The starting design is an 89-residue minibinder whose second and third helices lie across a sheet of strands and the neighboring loops on its target, the UPF0201 protein ATG_18270 from Thermoprotei.

Target sequence: MRLRVEAEVRPTEDLEKVRKAILNIFNIEDFRVVDAGEYRVLVGESGSITSLLKLRELIVRGKIADTARRIIAKNSTERYVSFKINKQAAFAGKLSFVEDDRESSLGPINVFIEARDSKELIDWLAPNTHEKAMMEMPRDL

Starting design: MKKITISELIKLVEKMIKEAKKLAKSKELSEEQKKAAKDFKNFLKNFLKRSKARAKRYGSGVASEVYQDHADMIEELFEDLLEELKKSQ

Every structure and binding outcome here comes from computation, and none from experiment.

On helix 2, the binder's F43 rests against target N75, T77, Y80 and S82, while its Y58 hydrogen-bonds to target E8 and R10. On helix 3, binder D69 forms salt bridges with target R4 and R32, H70 hydrogen-bonds to target E6, and M73 and L77 lean on target F112 and Y80, respectively. Each candidate is made from, and compared with, the best design so far, called the parent sequence. Changes always refer to binder positions.

## Candidate 1

If N46S+D69W+E76I were made, would you expect a stronger or weaker binder?

Weaker, by prediction. S46 loses the hydrogen bond to target N75. W69 lies against target R4 and F112 but cannot keep aspartate's salt bridges to R4 and R32, and I76 gives up the bridge to target R2. Trading away these polar partners plausibly costs more than the new packing returns, though no one change can be blamed.

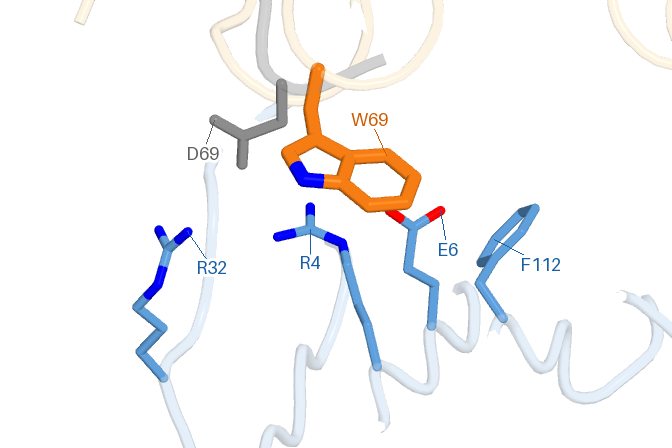
D69W is shown near target R4, E6, R32 and F112, with the old side chain gray, the new one orange and the target's residues blue. Only one of the repeated predictions is pictured each time, with dashes for its possible hydrogen bonds; only those that persist from model to model count as bonds in the text.

## Candidate 2

Where does the H70N variant land relative to the parent sequence?

Below it in predicted binding. The smaller asparagine keeps the hydrogen bond to target E6 but lacks histidine's packing against it. The binder also shifts: its K35 and D39 reach target E78 and T77, while its F43 loses target N75 and S82. In this setting, keeping the hydrogen bond seems insufficient to hold the original fit.

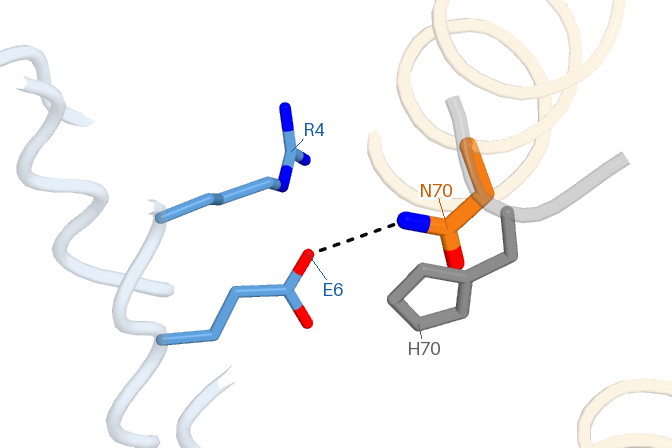
H70N is shown beside target R4 and E6.

## Candidate 3

Is L77V predicted to strengthen or weaken binding?

It is predicted to strengthen it. Valine rests on target Y80 just as leucine does. Elsewhere, binder R50 gains a hydrogen bond to target N110, and binder E84 settles against target E78. The shorter hydrophobic side chain may let the helices seat better, although the local contact alone does not explain the gain. L77V joins the parent sequence.

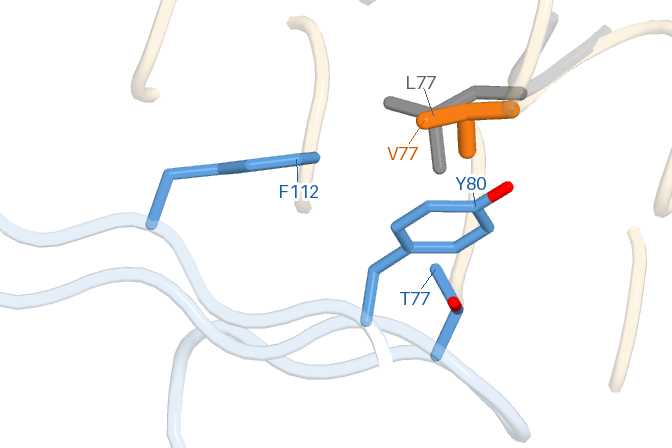
L77V is shown with target T77, Y80 and F112.

## Candidate 4

Does H70K+E84H hurt binding?

Yes, the predicted loss is large. K70 forms a salt bridge with target E6, though without histidine's packing, and H84 replaces a like-charge encounter with target E78 by a hydrogen bond. Both look reasonable chemically. Binder R50 now lies near the similarly positive target K84, but the contacts do not really account for so steep a fall.

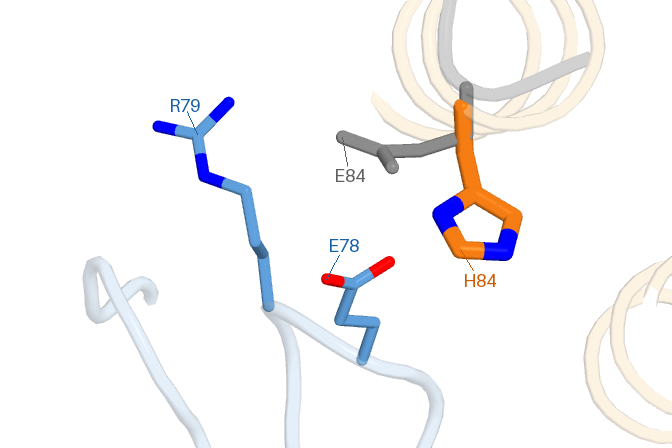
E84H is shown next to target E78 and R79.

## Candidate 5

Suppose someone swapped in Y58F. Would that be an upgrade?

No, the prediction is more of a wash. Removing the hydroxyl on this helix 2 residue removes its hydrogen bonds to target E8 and R10, yet the ring still lies against target Y39 and now against R10. Aromatic packing may matter more here than those bonds. The parent sequence keeps Y58.

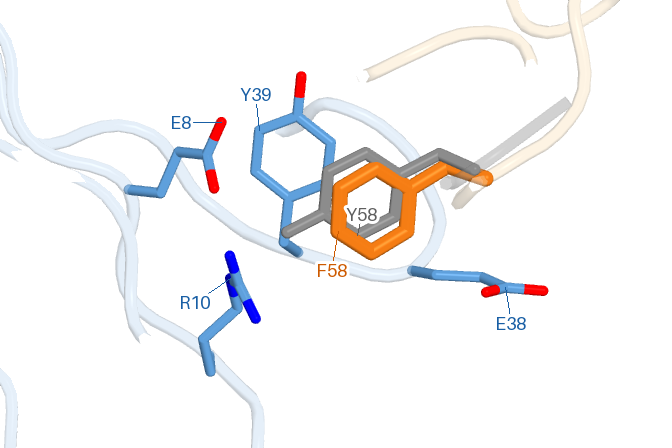
Y58F is shown among target E8, R10, E38 and Y39.

## Candidate 6

Is F43L+Y58W harmful or helpful?

Neither, according to the prediction. L43 holds on to target N75 and T77 but no longer reaches Y80 or S82. The larger W58 spreads across target E8, R10, E38 and Y39 and hydrogen-bonds to E8. A gain at one end of helix 2 could be offsetting a loss at the other, or both changes could be neutral. Neither is kept.

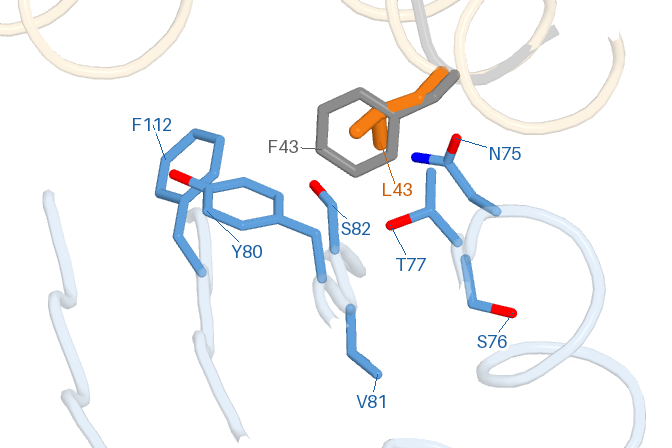
F43L is shown facing target N75, T77, Y80, S82 and their neighbors.

## Candidate 7

With E84P, would you call the result a stronger or weaker binder?

A weaker one, as modelled. Proline removes the negative charge near target E78, but it makes no lasting contact with the target, and binder F43 loses touch with target Y80. Proline also lacks the backbone hydrogen a helix needs, so it may unsettle the end of helix 3.

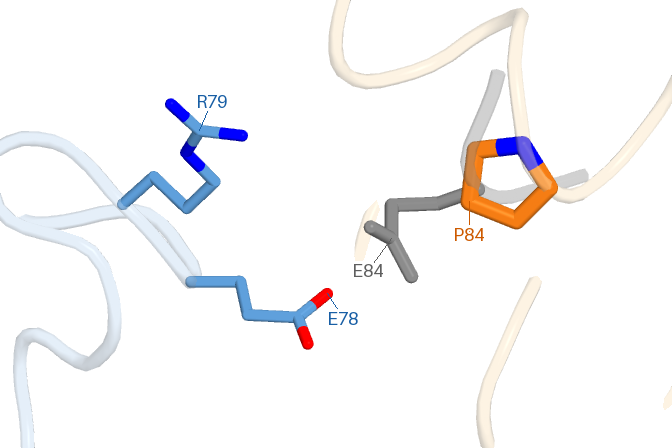
E84P is shown near target E78 and R79.

## Candidate 8

Where does R57Y fall relative to the parent sequence?

Far below it in predicted binding. Tyrosine relieves the like-charge pairing with target R10, hydrogen-bonding to that residue while still lying against it. However, binder R50 loses its hydrogen bond to target N110, and binder S64 loses its bond to the backbone of target D35. A tidier local contact may come at the expense of the wider fit.

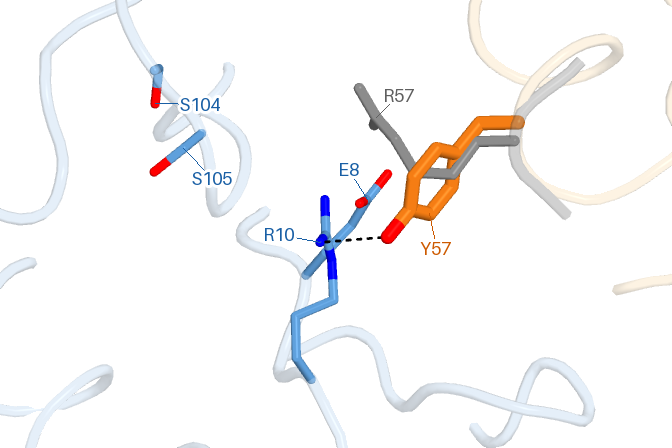
R57Y is shown with target E8, R10, S104 and S105.

## Candidate 9

Is F40E+V66L expected to strengthen or weaken binding?

It is expected to weaken it greatly. Position 40 only grazes target T77 with either side chain, while L66 reaches target V34 as well as V41 and makes a backbone hydrogen bond to target R4. The binder shifts, with its R54 moving from target E8 to E6 and its Y58 losing the bond to target R10. Leucine's extra bulk could be responsible, as could placing a charge where phenylalanine may support the binder's own fold.

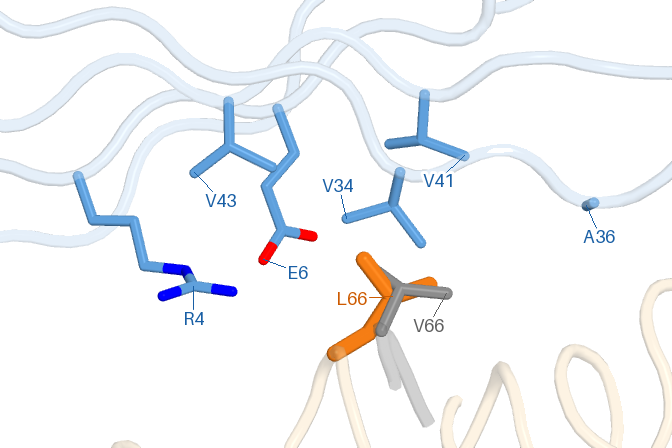
V66L is shown among target R4, E6, V34, A36, V41 and V43.

## Candidate 10

Does R54N+M73L+E76R hurt binding?

No, predicted binding is essentially unchanged. N54 gives up the salt bridge to target E8, but binder R57 takes over that pairing. L73 nestles against target Y80 as well as F112, while R76 loses the bridge to target R2 and only brushes Y80 and E114. The replacement bridge and added packing may cover the losses. The parent sequence stays as it is.

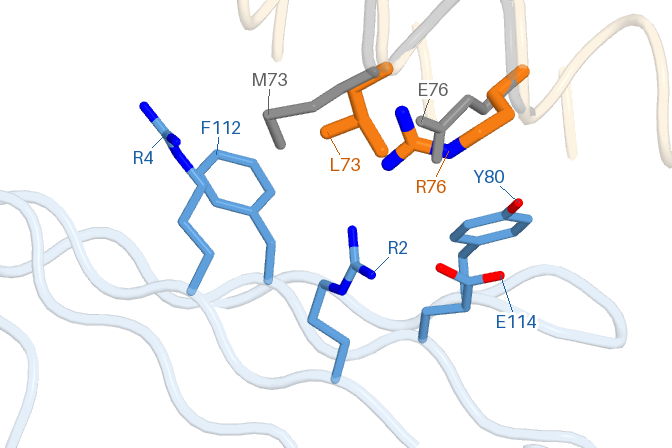
E76R and M73L are shown with target R2, R4, Y80, F112 and E114.

## Candidate 11

Suppose A53R+D69E were swapped in. Would that be an upgrade?

Yes, a predicted upgrade. Alanine at 53 has no steady partner, whereas arginine reaches from helix 2 to form a salt bridge with target D101, despite the nearby positive target R102. E69 preserves aspartate's bridges to target R4 and R32. The new charge pair is a tempting explanation, but the longer acid may also contribute. Both changes enter the parent sequence.

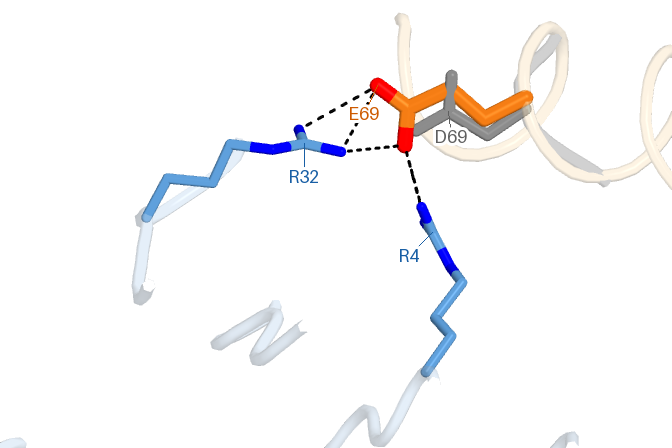
D69E is shown facing target R4 and R32.

## Candidate 12

Is V13I+H70N+E84K harmful or helpful?

Helpful, the prediction suggests. K84 on the binder turns the repulsion with target E78 into a salt bridge. N70 keeps the hydrogen bond to target E6, which also gains a bridge from binder R50, and position 13 on helix 1 stays clear of the target. Since H70N alone lowers predicted binding in an earlier parent sequence, either its companions outweigh it or its effect depends on context. All three changes are carried forward.

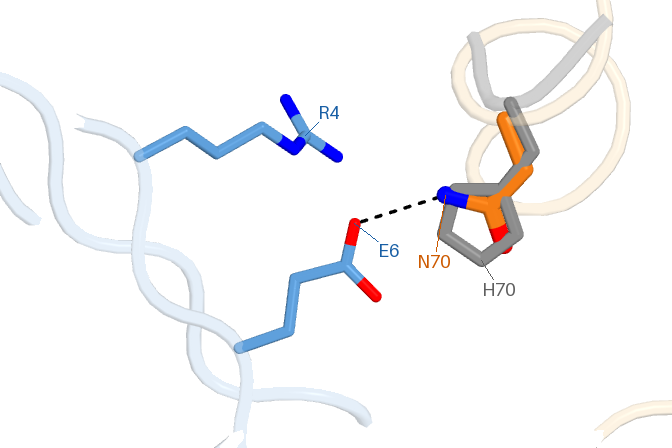
H70N is shown with target R4 and E6.

## Candidate 13

If N46G+R50I+E76A were made, would the binder be stronger or weaker?

Neither; predicted binding is comparable to before. G46 drops the hydrogen bond to target N75, and A76 drops the polar links to target R2 and Y80. I50 exchanges arginine's bonds to target E6 and N110 for packing against target K84, N110 and F112. Binder F47 also reaches target F112, so nonpolar contact may be compensating. These changes are not retained.

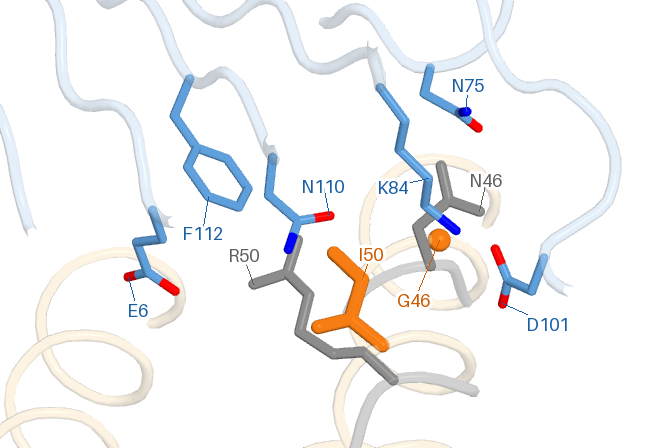
R50I and N46G are shown with target E6, N75, K84, D101, N110 and F112.

## Candidate 14

Where does F47M+Q68F land against the parent sequence?

Far below it, as computed. Position 47 on helix 2 only skims target F112 before and after, and position 68 on helix 3 has no stable target contact either way. Yet binder F43 loses target V81 and F112, and binder R50 loses its hydrogen bond to target N110. The direct contacts explain little; altered packing within the binder is one possibility.

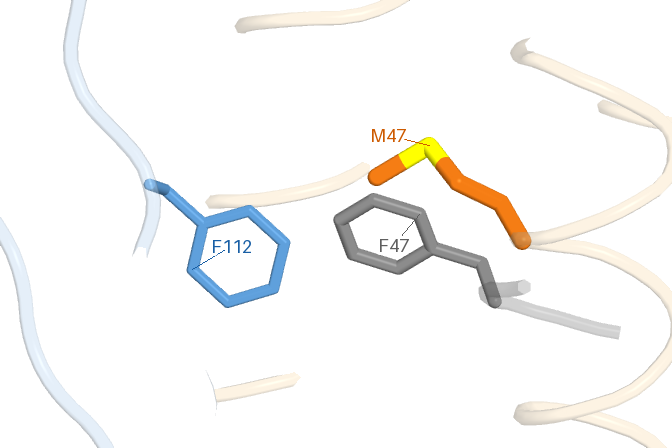
F47M is shown near target F112.

## Candidate 15

Is E69K predicted to strengthen or weaken binding?

The prediction is a sharp weakening. Lysine still lies against target R4, but the salt bridges to R4 and R32 vanish, and its positive charge sits close to target R2. Binder E65 picks up R32, apparently without making up the difference. Because this change comes alone, it is the clearest evidence that this arginine-rich patch favors an acid at 69.

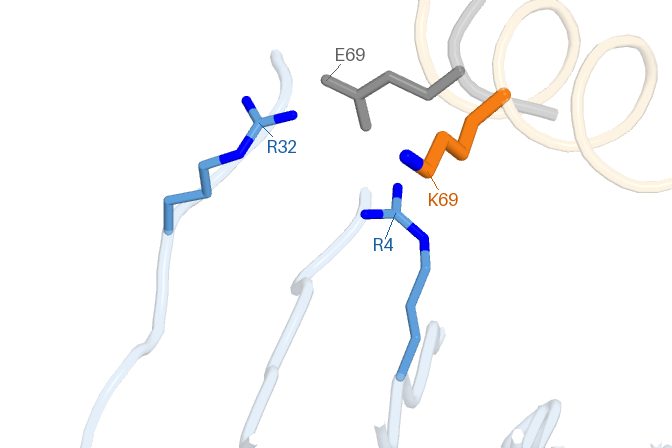
E69K is shown opposite target R4 and R32.

## Candidate 16

Does F43L+Y58K+E69D hurt binding?

Yes, predicted binding falls steeply. The complex cannot be modelled with confidence, so the new contacts are unknown. The changes remove the ring covering target T77, Y80, V81, S82 and F112, and the ring beside target E38 and Y39. L43 and D69 have each appeared in well-defined complexes, which casts suspicion on K58 or on losing both rings together, without settling it.

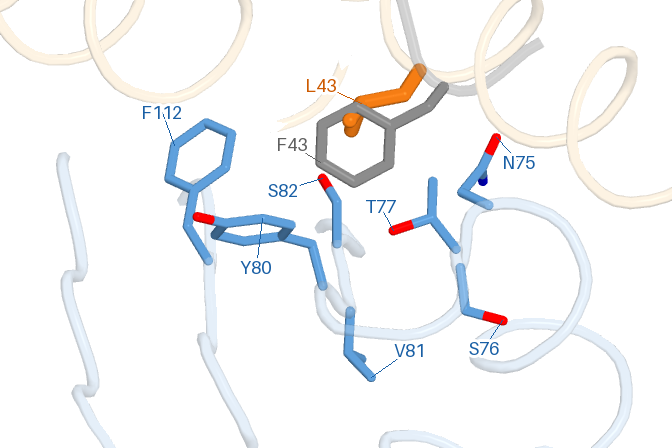
F43L is shown with target T77, Y80, V81, S82, F112 and nearby residues.

## Candidate 17

Suppose someone introduced F43M+E69P. Would that be an upgrade?

No, it is a large predicted downgrade. M43 lies against target N75, S76, T77 and Y80, abandoning V81, S82 and F112. P69 still touches target R4 but forms no salt bridges, and it may distort helix 3. Losing the acid fits the E69K result, though the two changes here cannot be separated.

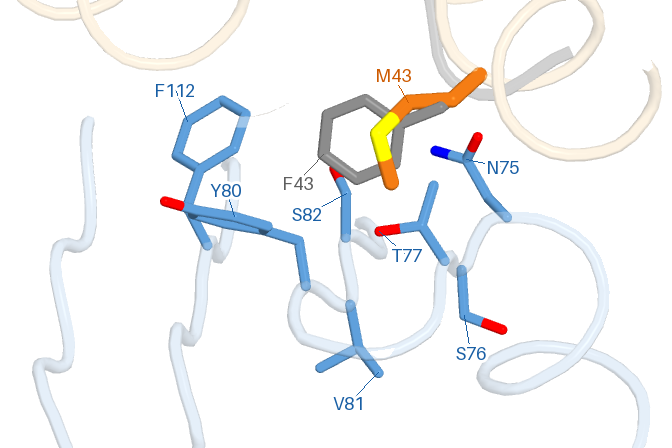
F43M is shown among target N75, S76, T77, Y80, V81, S82 and F112.

## The resulting design

The best design overall is candidate 12, carrying V13I+A53R+D69E+H70N+L77V+E84K. Its interface is modelled with confidence, and its predicted binding is far better than that of the starting design.

Final sequence: MKKITISELIKLIEKMIKEAKKLAKSKELSEEQKKAAKDFKNFLKNFLKRSKRRAKRYGSGVASEVYQENADMIEEVFEDLLEKLKKSQ

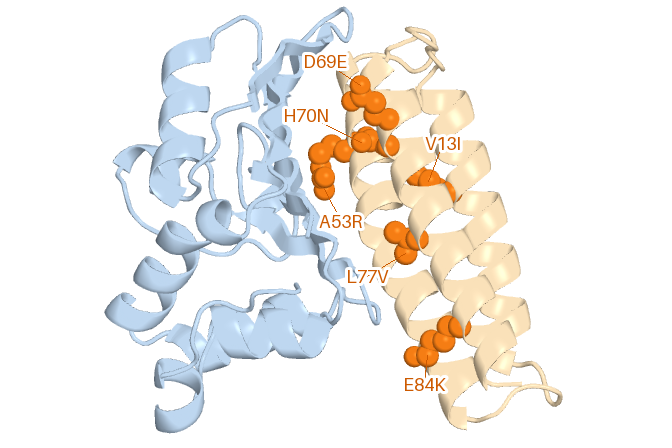
The whole final complex is shown with the target pale blue, the binder pale orange and the side chains that differ from the start as orange spheres.

## What this target wants

The predictions favor an acid at binder position 69, facing target R4 and R32. They also favor hydrophobic cover around target Y80 and F112, supplied by binder F43, M73 and V77, with valine preferred to leucine at 77. Position 58 appears to suit an aromatic ring beside target Y39, with the hydroxyl optional.

Positive side chains at 53 and 84, near target D101 and E78, belong to the favored design, as does N70 bonding to target E6, but each enters alongside other changes. Positions 46, 50, 54 and 76 look more adaptable, at least when other contacts compensate.

The predictions argue against lysine at 69, tyrosine at 57, proline in helix 3 and losing the rings at 43 and 58 together. They also advise caution with binder F40 and F47, since combinations replacing either fare badly despite their slight contact with the target. Above all, they favor changes that preserve the fit of both helices, because an attractive new bond can accompany weaker predicted binding overall.